A nanobody against a bacterial antibiotic biosynthesis monooxygenase

The binder covers a patch of this bacterial antibiotic biosynthesis monooxygenase made of short helical stretches and the loops between them. Glutamates and exposed backbone surround a small group of nonpolar side chains. Nothing here has been measured: every structure and every effect on binding comes from a model's predictions.

The target sequence: MIERQWKGTAHLSEADRYVAHLLEETFPQLKKIPGFSKATILRRETPAGVEFQVVTVWESLEAVKKFAGEGYDEAVVPEVVREMMVDYDETVVHYEIVREVHHA

The starting nanobody: QVQLQESGGGLVQAGGSLKLSCTASGLNSNFNYLGWFRQIARKKREFVASISWDGSETNYLDSVKGRFIISRDDAKNTLYLQMNSLKPEDTAVYYCAALRGNLDPLRAKPYNYWGQGTQVTVSS

Co-folded model of the target and the binder:
């Protein structure tokens, strides 16, 4: 399992709009890609705006490539999303998930 | 850095033809689709046509099928829209756009880069 992480800081006034974009536009389309597992939207307020960490989990790096291509370390950022952001990462980080521990 | 620039817009009589061009820089095979959208006044950008990077898939708005032809010249880094049998309702600002990632090419919101637009006006 591969965890893909991207970070961006939205303008305060755009934070709800960005969450709506992910839920209504981005994630519905990711669900159609074989090997997509789940997504998590994390947020915190900072002096610069609302910082988001968008986390997606994939069965493999090959599944990530079905979304992002061979340049999978480059962020996939729509223009409408860039308009919402004060700043954002142009690259993404990928981790191997070694273990998950859940409370029963 | 991706840059897109449209040209070829203008005034044409109903039944006439125009060919739009979009010159692009910074594109590569990580872009799954290139597309044309149009905007009438304060309305949302409407999908017109899309083409996959390798040219194997094309999509058209139903009202332009058979009249508009999207094509791509990889050697010139240029996207085209041949518009035939133009109608007054085709009057709009036309935008070219590039989509990175395997997302829906018929929707405007996933597109990463846009041109500035070119005006097409079709008179009765």
């Amino acid at each position: 399992m591969i965890e893909r992480q991207w970070k961006g800081t939205a303008h305060l006034s755009e934070a709800d709009r960005y969450v709506a974009h992910l839920l209504e536009e981005t994630f519905p389309q990711l669900k159609k890609i074989p090997g997509f597992s789940k997504a998590t939207i994390l947020r915190r307020e900072t002096p610069a705006g609302v910082e988001f960490q968008v986390v997606t989990v994939w069965e493999s790096l090959e599944a990530v490539k079905k979304f992002a291509g061979e340049g999978y370390d480059e962020a996939v950022v729509p223009e409408v999303v860039r308009e919402m952001m004060v700043d954002y990462d142009e690259t993404v980080v990928h981790y191997e998930i070694v273990r998950e521990v859940h409370h029963a | 850095q991706v840059q897109l620039q449209e040209s070829g817009g203008g005034l044409v009589q109903a039944g006439g033809s125009l060919k739009l061009s979009c010159t692009a820089s910074g594109l590569n095979s990580n872009f799954n689709y290139l597309g044309w959208f149009r905007q009438i006044a304060r309305k949302k950008r409407e999908f017109v046509a899309s083409i996959s990077w390798d040219g194997s898939e094309t999509n058209y708005l139903d009202s332009v099928k058979g009249r508009f032809i999207i094509s791509r010249d990889d050697a010139k880094n240029t996207l085209y829209l041949q518009m035939n049998s133009l109608k007054p309702e085709d009057t709009a600002v036309y935008y070219c756009a590039a989509l990175r990632g395997n997302l829906d090419p018929l929707r405007a919101k996933p597109y990463n880069y846009w041109g500035q637009g070119t005006q097409v006006t079709v008179s009765s």

Residues are numbered sequentially along each chain, without an antibody numbering scheme. The binder reaches the target mainly through CDR3, helped by Asn30 in CDR1 and Trp114 in the framework. Each candidate is built from and compared with the reference, the best design up to that point, which at first is the starting nanobody.

The first candidate is Gly101Asp in CDR3, where the glycine only grazes the target's Phe67. Predicted affinity decreases sharply, and the model cannot place the binder with confidence. A carboxylate here would probably lose its surrounding water against a nonpolar surface, with no positive partner to compensate.

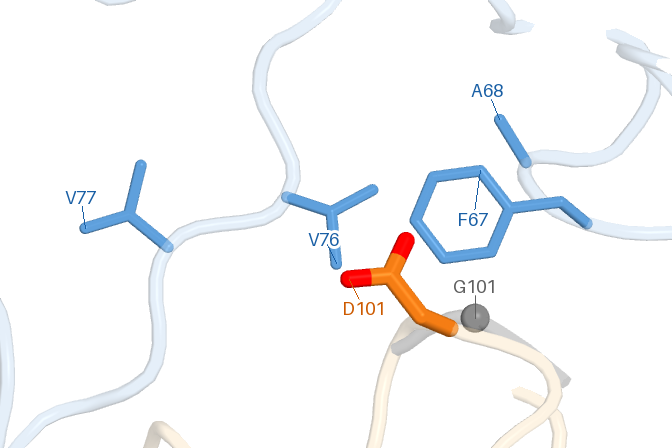
Gly101Asp near the target's Phe67, Ala68, Val76 and Val77, with the old side chain in gray, the new one in orange and target residues in blue. In every panel, a dashed line is a polar contact in that particular model; a bond that most other predictions lack is treated as absent in the text.

Gly101Ala gives the same glycine, with its faint contact to Phe67, a methyl group. This is expected to enhance affinity, and it becomes the reference. Ala101 rests against the target's Phe67 and Val76, probably filling a small hydrophobic gap. The binder's Arg100 gains a hydrogen bond to the backbone of target Ala68 and keeps its salt bridge to Glu74, though it no longer packs against that residue. Binder Tyr113 loses contact with target Arg82.

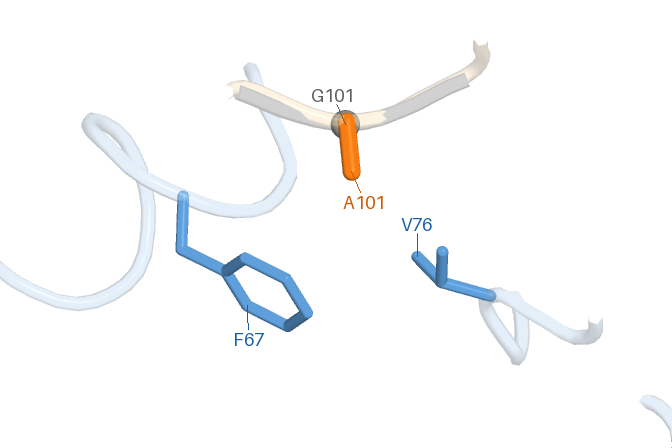
Gly101Ala with the target's Phe67 and Val76.

Arg100Tyr + Leu103Gly alters CDR3 on either side of the alanine. Arg100 bonds to the target backbone at Ala68 and Gly71 and pairs with Glu74, while Leu103 lies against the target's Gln29 and Phe67. The candidate is a far poorer predicted binder, with no reliable pose. Losing either the charged anchor or the hydrophobic contact could account for this.

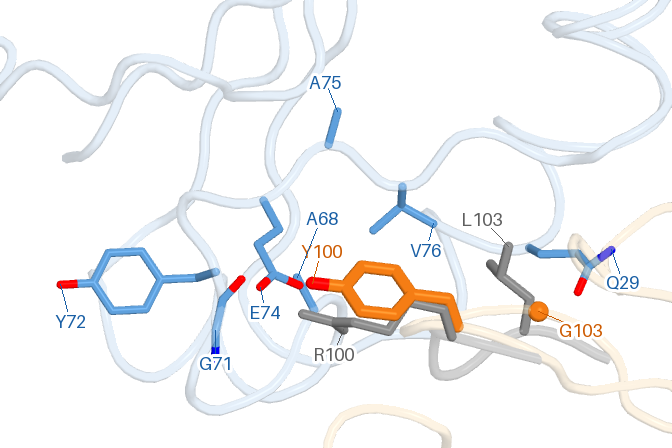
Arg100Tyr + Leu103Gly among the target's Gln29, Ala68, Gly71, Glu74 and Val76.

Further along CDR3, Lys109Val replaces a lysine that lies against the target's helical Glu25. The change is expected to reduce affinity greatly, and the placement becomes uncertain. Valine is short and uncharged, so it likely offers neither the reach nor the attraction that suits this acidic spot.

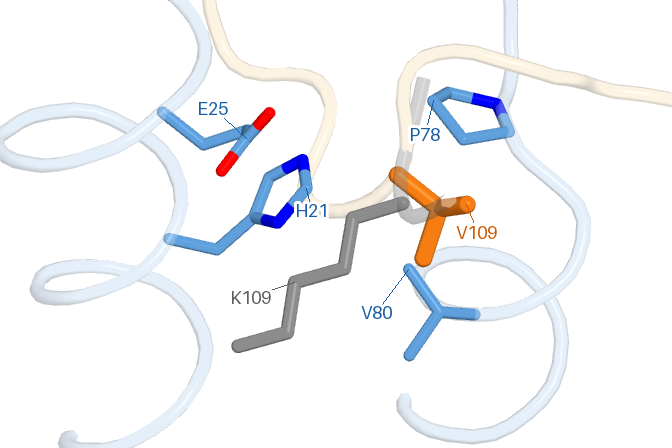
Lys109Val near the target's His21, Glu25, Pro78 and Val80.

Asn112Ser shortens a CDR3 residue whose side chain hydrogen-bonds to the backbone of target Val77 and whose own backbone bonds to Arg82. Predicted affinity decreases steeply, and no dependable complex emerges. Serine can also form hydrogen bonds, so the contacts give no clear reason for so large a loss.

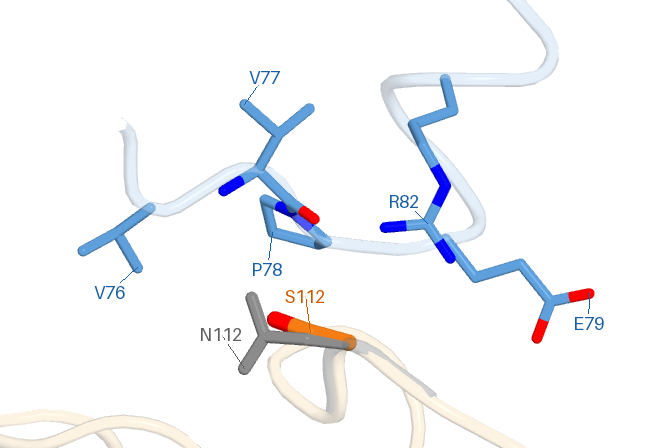
Asn112Ser beside the target's Val77, Pro78, Glu79 and Arg82.

Asn30Ser + Ala101Leu spans CDR1 and CDR3. In the reference, Asn30 bonds to the target's loop backbone at Glu70 and Gly71, and Ala101 touches Phe67 and Val76. The result is a much poorer predicted binder without a trustworthy pose. Leucine may overfill the space that suits alanine, or serine may fall short of the loop; this pairing cannot distinguish the two.

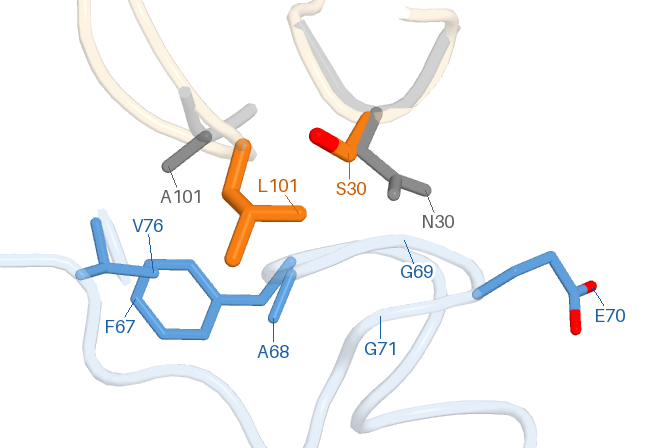
Asn30Ser + Ala101Leu with the target's Phe67, Glu70, Gly71 and Val76.

Leu103Tyr puts an aromatic ring in place of the leucine lying against the target's Gln29 and Phe67. A large decrease in predicted affinity follows, and the binder's position is unresolved. The ring may be hard to accommodate in this version of the loop, though there are no dependable contacts to confirm that.

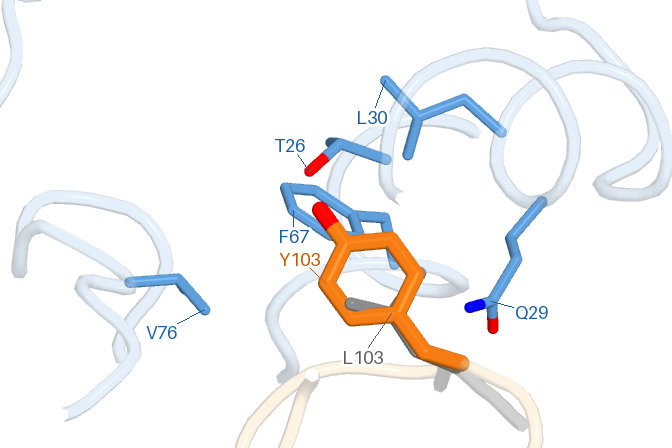
Leu103Tyr near the target's Thr26, Gln29, Leu30, Phe67 and Val76.

Pro110Lys changes a CDR3 proline that touches the target's Glu25. It is expected to reduce affinity substantially, with no well-defined pose. A nearby glutamate evidently does not guarantee a benefit from positive charge. The site may prefer a nonpolar side chain, and the binder already has Arg107 and Lys109 facing Glu25.

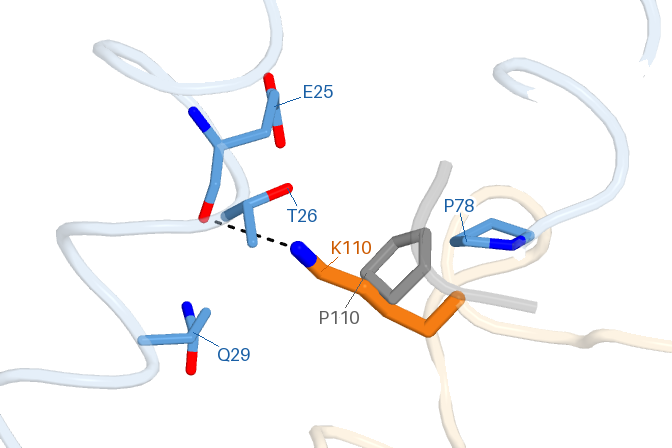
Pro110Lys beside the target's Glu25, Thr26, Gln29 and Pro78.

Ala101Gly + Asn112Asp removes the methyl that meets the target's Phe67 and Val76 and puts an acid in place of the amide bonded to the Val77 backbone. This is a far poorer predicted binder, and the model settles on no convincing arrangement. Since the starting design docks with Gly101, suspicion falls mainly on Asp112, which cannot donate a side-chain hydrogen bond and would sit near the target's Glu79.

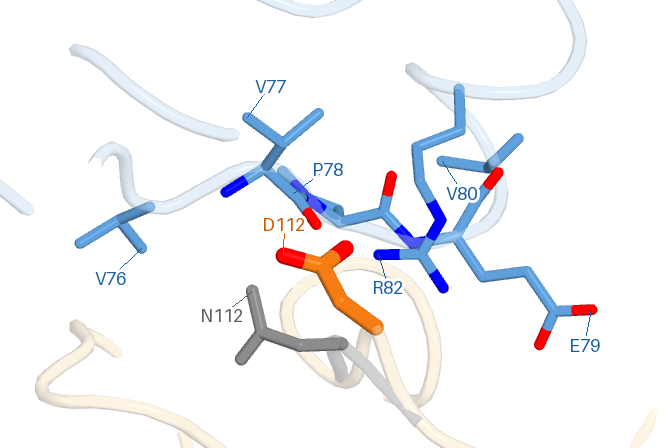
The Asn112Asp change beside the target's Val77, Pro78, Glu79 and Arg82.

Pro110Leu returns to the proline against the target's Glu25. Predicted affinity increases, and the reference now carries Ala101 and Leu110. The leucine keeps the Glu25 contact and extends to Gln29, while binder Tyr113 regains its contact with target Arg82. Leucine probably covers the carbon-rich stems of Glu25 and Gln29, which lie a helical turn apart, better than proline does.

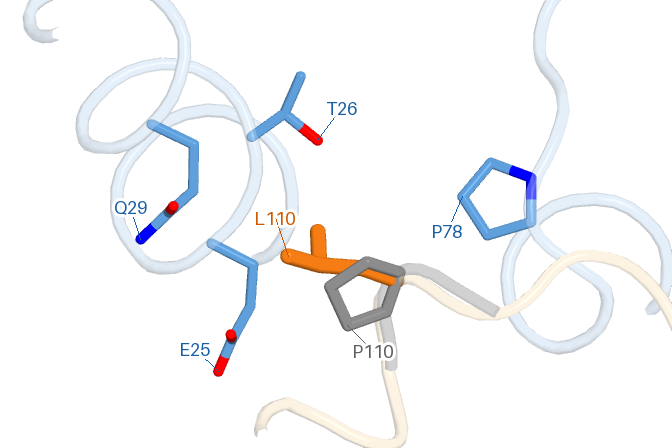
Pro110Leu with the target's Glu25, Thr26, Gln29 and Pro78.

Leu103Tyr + Leu110Asp replaces the leucine on the target's Gln29 and Phe67 together with the one on Glu25 and Gln29. The pair is expected to reduce affinity severely, and it yields no credible pose. Aspartate would give up nonpolar contact and bring negative charge close to Glu25, but its effect cannot be separated from the tyrosine's.

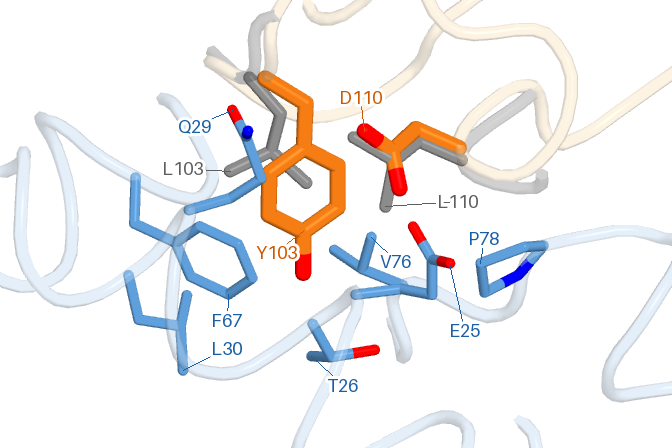
Leu103Tyr + Leu110Asp among the target's Glu25, Gln29, Leu30, Phe67 and Val76.

Leu110Glu changes only the leucine that spans the target's Glu25 and Gln29. Predicted affinity decreases markedly. Glu110 touches Gln29 but leaves Glu25, as might be expected from like charges repelling, and binder Asp104 loses its backbone hydrogen bond to Gln29. The binder's Lys109 forms a salt bridge with Glu25 and Arg107 moves against Gln29, but these gains apparently do not make up the loss.

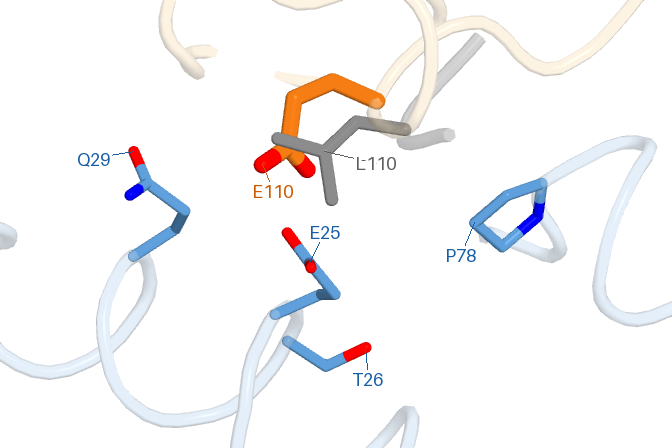
Leu110Glu near the target's Glu25, Thr26, Gln29 and Pro78.

Leu103Met + Lys109Arg makes conservative changes to the leucine on the target's Gln29 and Phe67 and the lysine on Glu25. Predicted affinity is essentially unchanged, so the reference stays. Met103 keeps the leucine's contacts and adds Leu30, and binder Arg100 now touches Val76. Arg109 forms a salt bridge with Glu25 and reaches Val80, but it also approaches the target's Arg17. That repulsion may offset the added contacts.

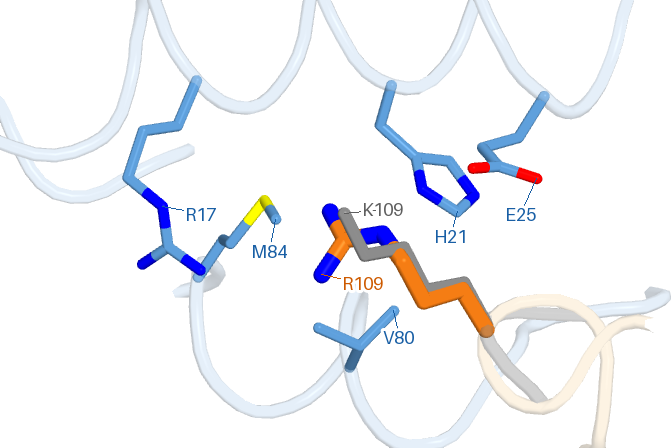
The Lys109Arg change with the target's Arg17, His21, Glu25 and Val80.

Lys109Ser + Asn112Phe exchanges the lysine on the target's Glu25 and the asparagine bonded to Val77 and Arg82. It is a much poorer predicted binder. Ser109 hydrogen-bonds to Glu25, and Phe112 lies across Val76, Val77 and Pro78, keeping the backbone bond to Arg82 but losing the bond to Val77. On the binder, Trp114 gains a hydrogen bond to target Glu79, while Tyr113 leaves Arg82. The missing charge at 109, the missing polar bond at 112, or both may outweigh the new packing.

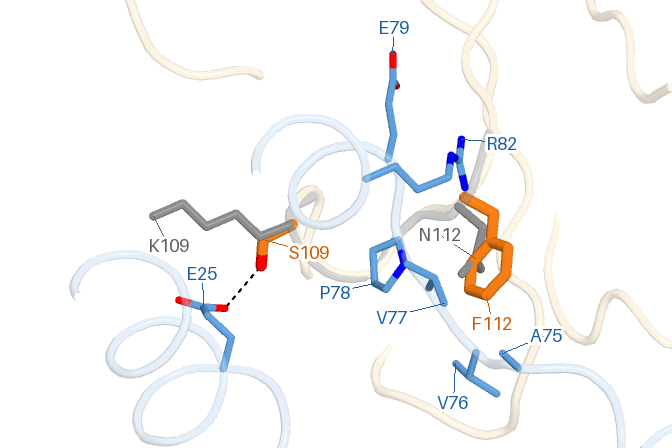
Lys109Ser + Asn112Phe with the target's Glu25, Val76, Val77, Pro78 and Arg82.

Arg107Tyr + Asn112Lys replaces the CDR3 arginine paired with the target's Glu25, along with the same asparagine bonded to Val77 and Arg82. These changes are expected to reduce affinity by a wide margin. Tyr107 rests on Gln29, and the arginine's salt bridge is gone. Lys112 pairs with Glu74, bonds to the Ala75 backbone and keeps the Arg82 bond, but merely touches Val77. Binder Arg45 pairs with target Glu79 and Lys109 reaches Val80, while Tyr113 again leaves Arg82. The new salt bridges seem unable to replace the original interactions, though neither change can be blamed alone.

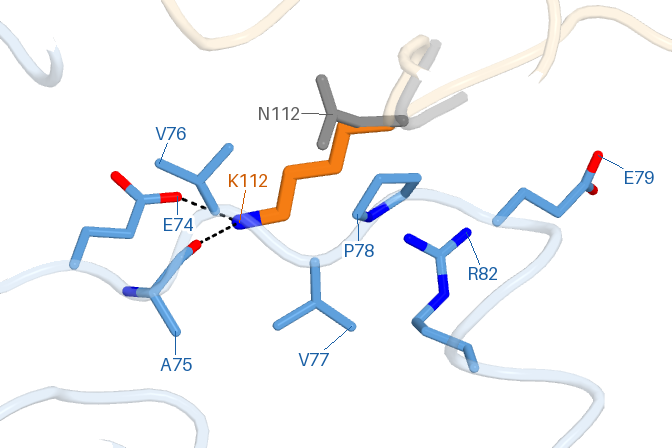
The Asn112Lys change near the target's Glu74, Ala75, Val77 and Arg82.

Asn102Tyr alters a CDR3 residue that hydrogen-bonds to the backbone of target Lys66, touches Phe67 and pairs with it backbone to backbone. Predicted affinity decreases considerably. Tyr102 retains the backbone pairing and lies against Lys66, Phe67 and Gly69, but the hydrogen bond to Lys66 disappears. A compact amide probably satisfies this exposed backbone in a way that a ring cannot.

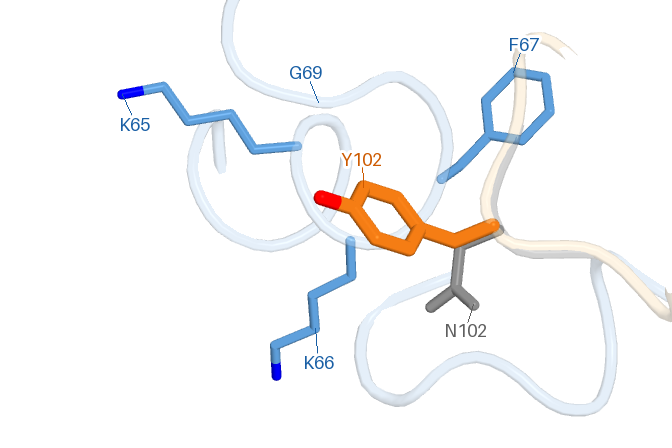
Asn102Tyr beside the target's Lys65, Lys66, Phe67 and Gly69.

Leu103Tyr + Asn112Ser changes the leucine on the target's Gln29 and Phe67 and the asparagine bonded to Val77 and Arg82. This candidate is a better predicted binder and becomes the reference. Tyr103 keeps the leucine's contacts and adds Val76, while Ser112 preserves the asparagine's hydrogen bonds. Each change was strongly unfavorable alone, but those candidates still had Pro110. The ring may cover the nonpolar patch more fully once Leu110, Ser112 or both let the loop accommodate it; the contacts do not establish which matters.

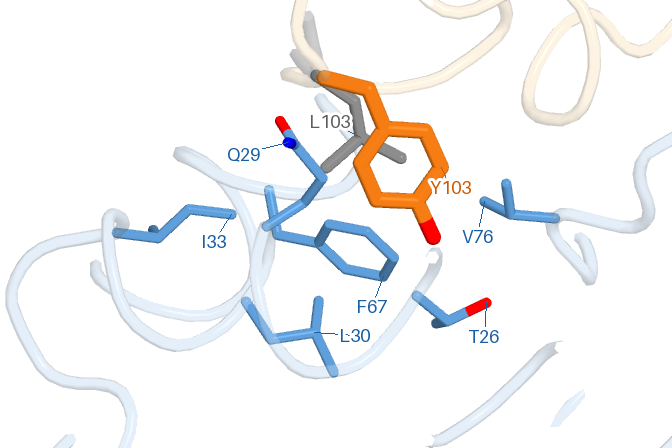
The Leu103Tyr change with the target's Gln29, Leu30, Ile33, Phe67 and Val76.

The best design overall is therefore Gly101Ala + Leu103Tyr + Pro110Leu + Asn112Ser. It is a far better predicted binder than the starting nanobody, and its interface is modelled with confidence.

Its sequence: QVQLQESGGGLVQAGGSLKLSCTASGLNSNFNYLGWFRQIARKKREFVASISWDGSETNYLDSVKGRFIISRDDAKNTLYLQMNSLKPEDTAVYYCAALRANYDPLRAKLYSYWGQGTQVTVSS

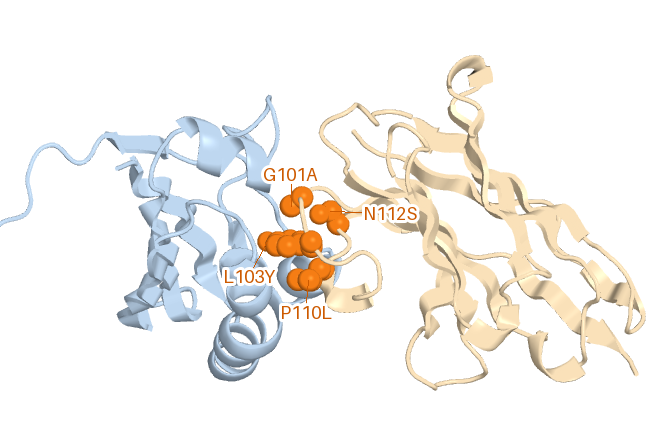
The final complex, with the target in pale blue, the binder in pale orange and the side chains that differ from the start as orange spheres.

The predictions favor a binder that covers the target's Phe67, Val76 and Gln29 with well-fitted hydrophobic side chains. That means alanine at binder position 101, leucine at 110, and leucine or tyrosine at 103, with tyrosine favored only alongside Leu110 and Ser112. Around this center, the favored designs keep Arg100 facing the target's Glu74, and Arg107 and a long basic residue at 109 facing Glu25. They meet the target's exposed backbone with compact hydrogen-bond donors: Asn30 at Glu70 and Gly71, Asn102 at Lys66, and asparagine or serine at 112, depending on context, at Val77. The evidence for Asn30, Arg100 and Arg107 is less direct, since each was changed only in combination.

The predictions disfavor an acid at binder position 101, either charge at 110, valine at 109 and tyrosine at 102. Bulky or charged residues at 112 also appear only in poorer candidates. Added contacts bring no predicted gain when they come at the cost of these polar anchors, and a change that fares badly in one version of CDR3 can still belong to a favored combination in another.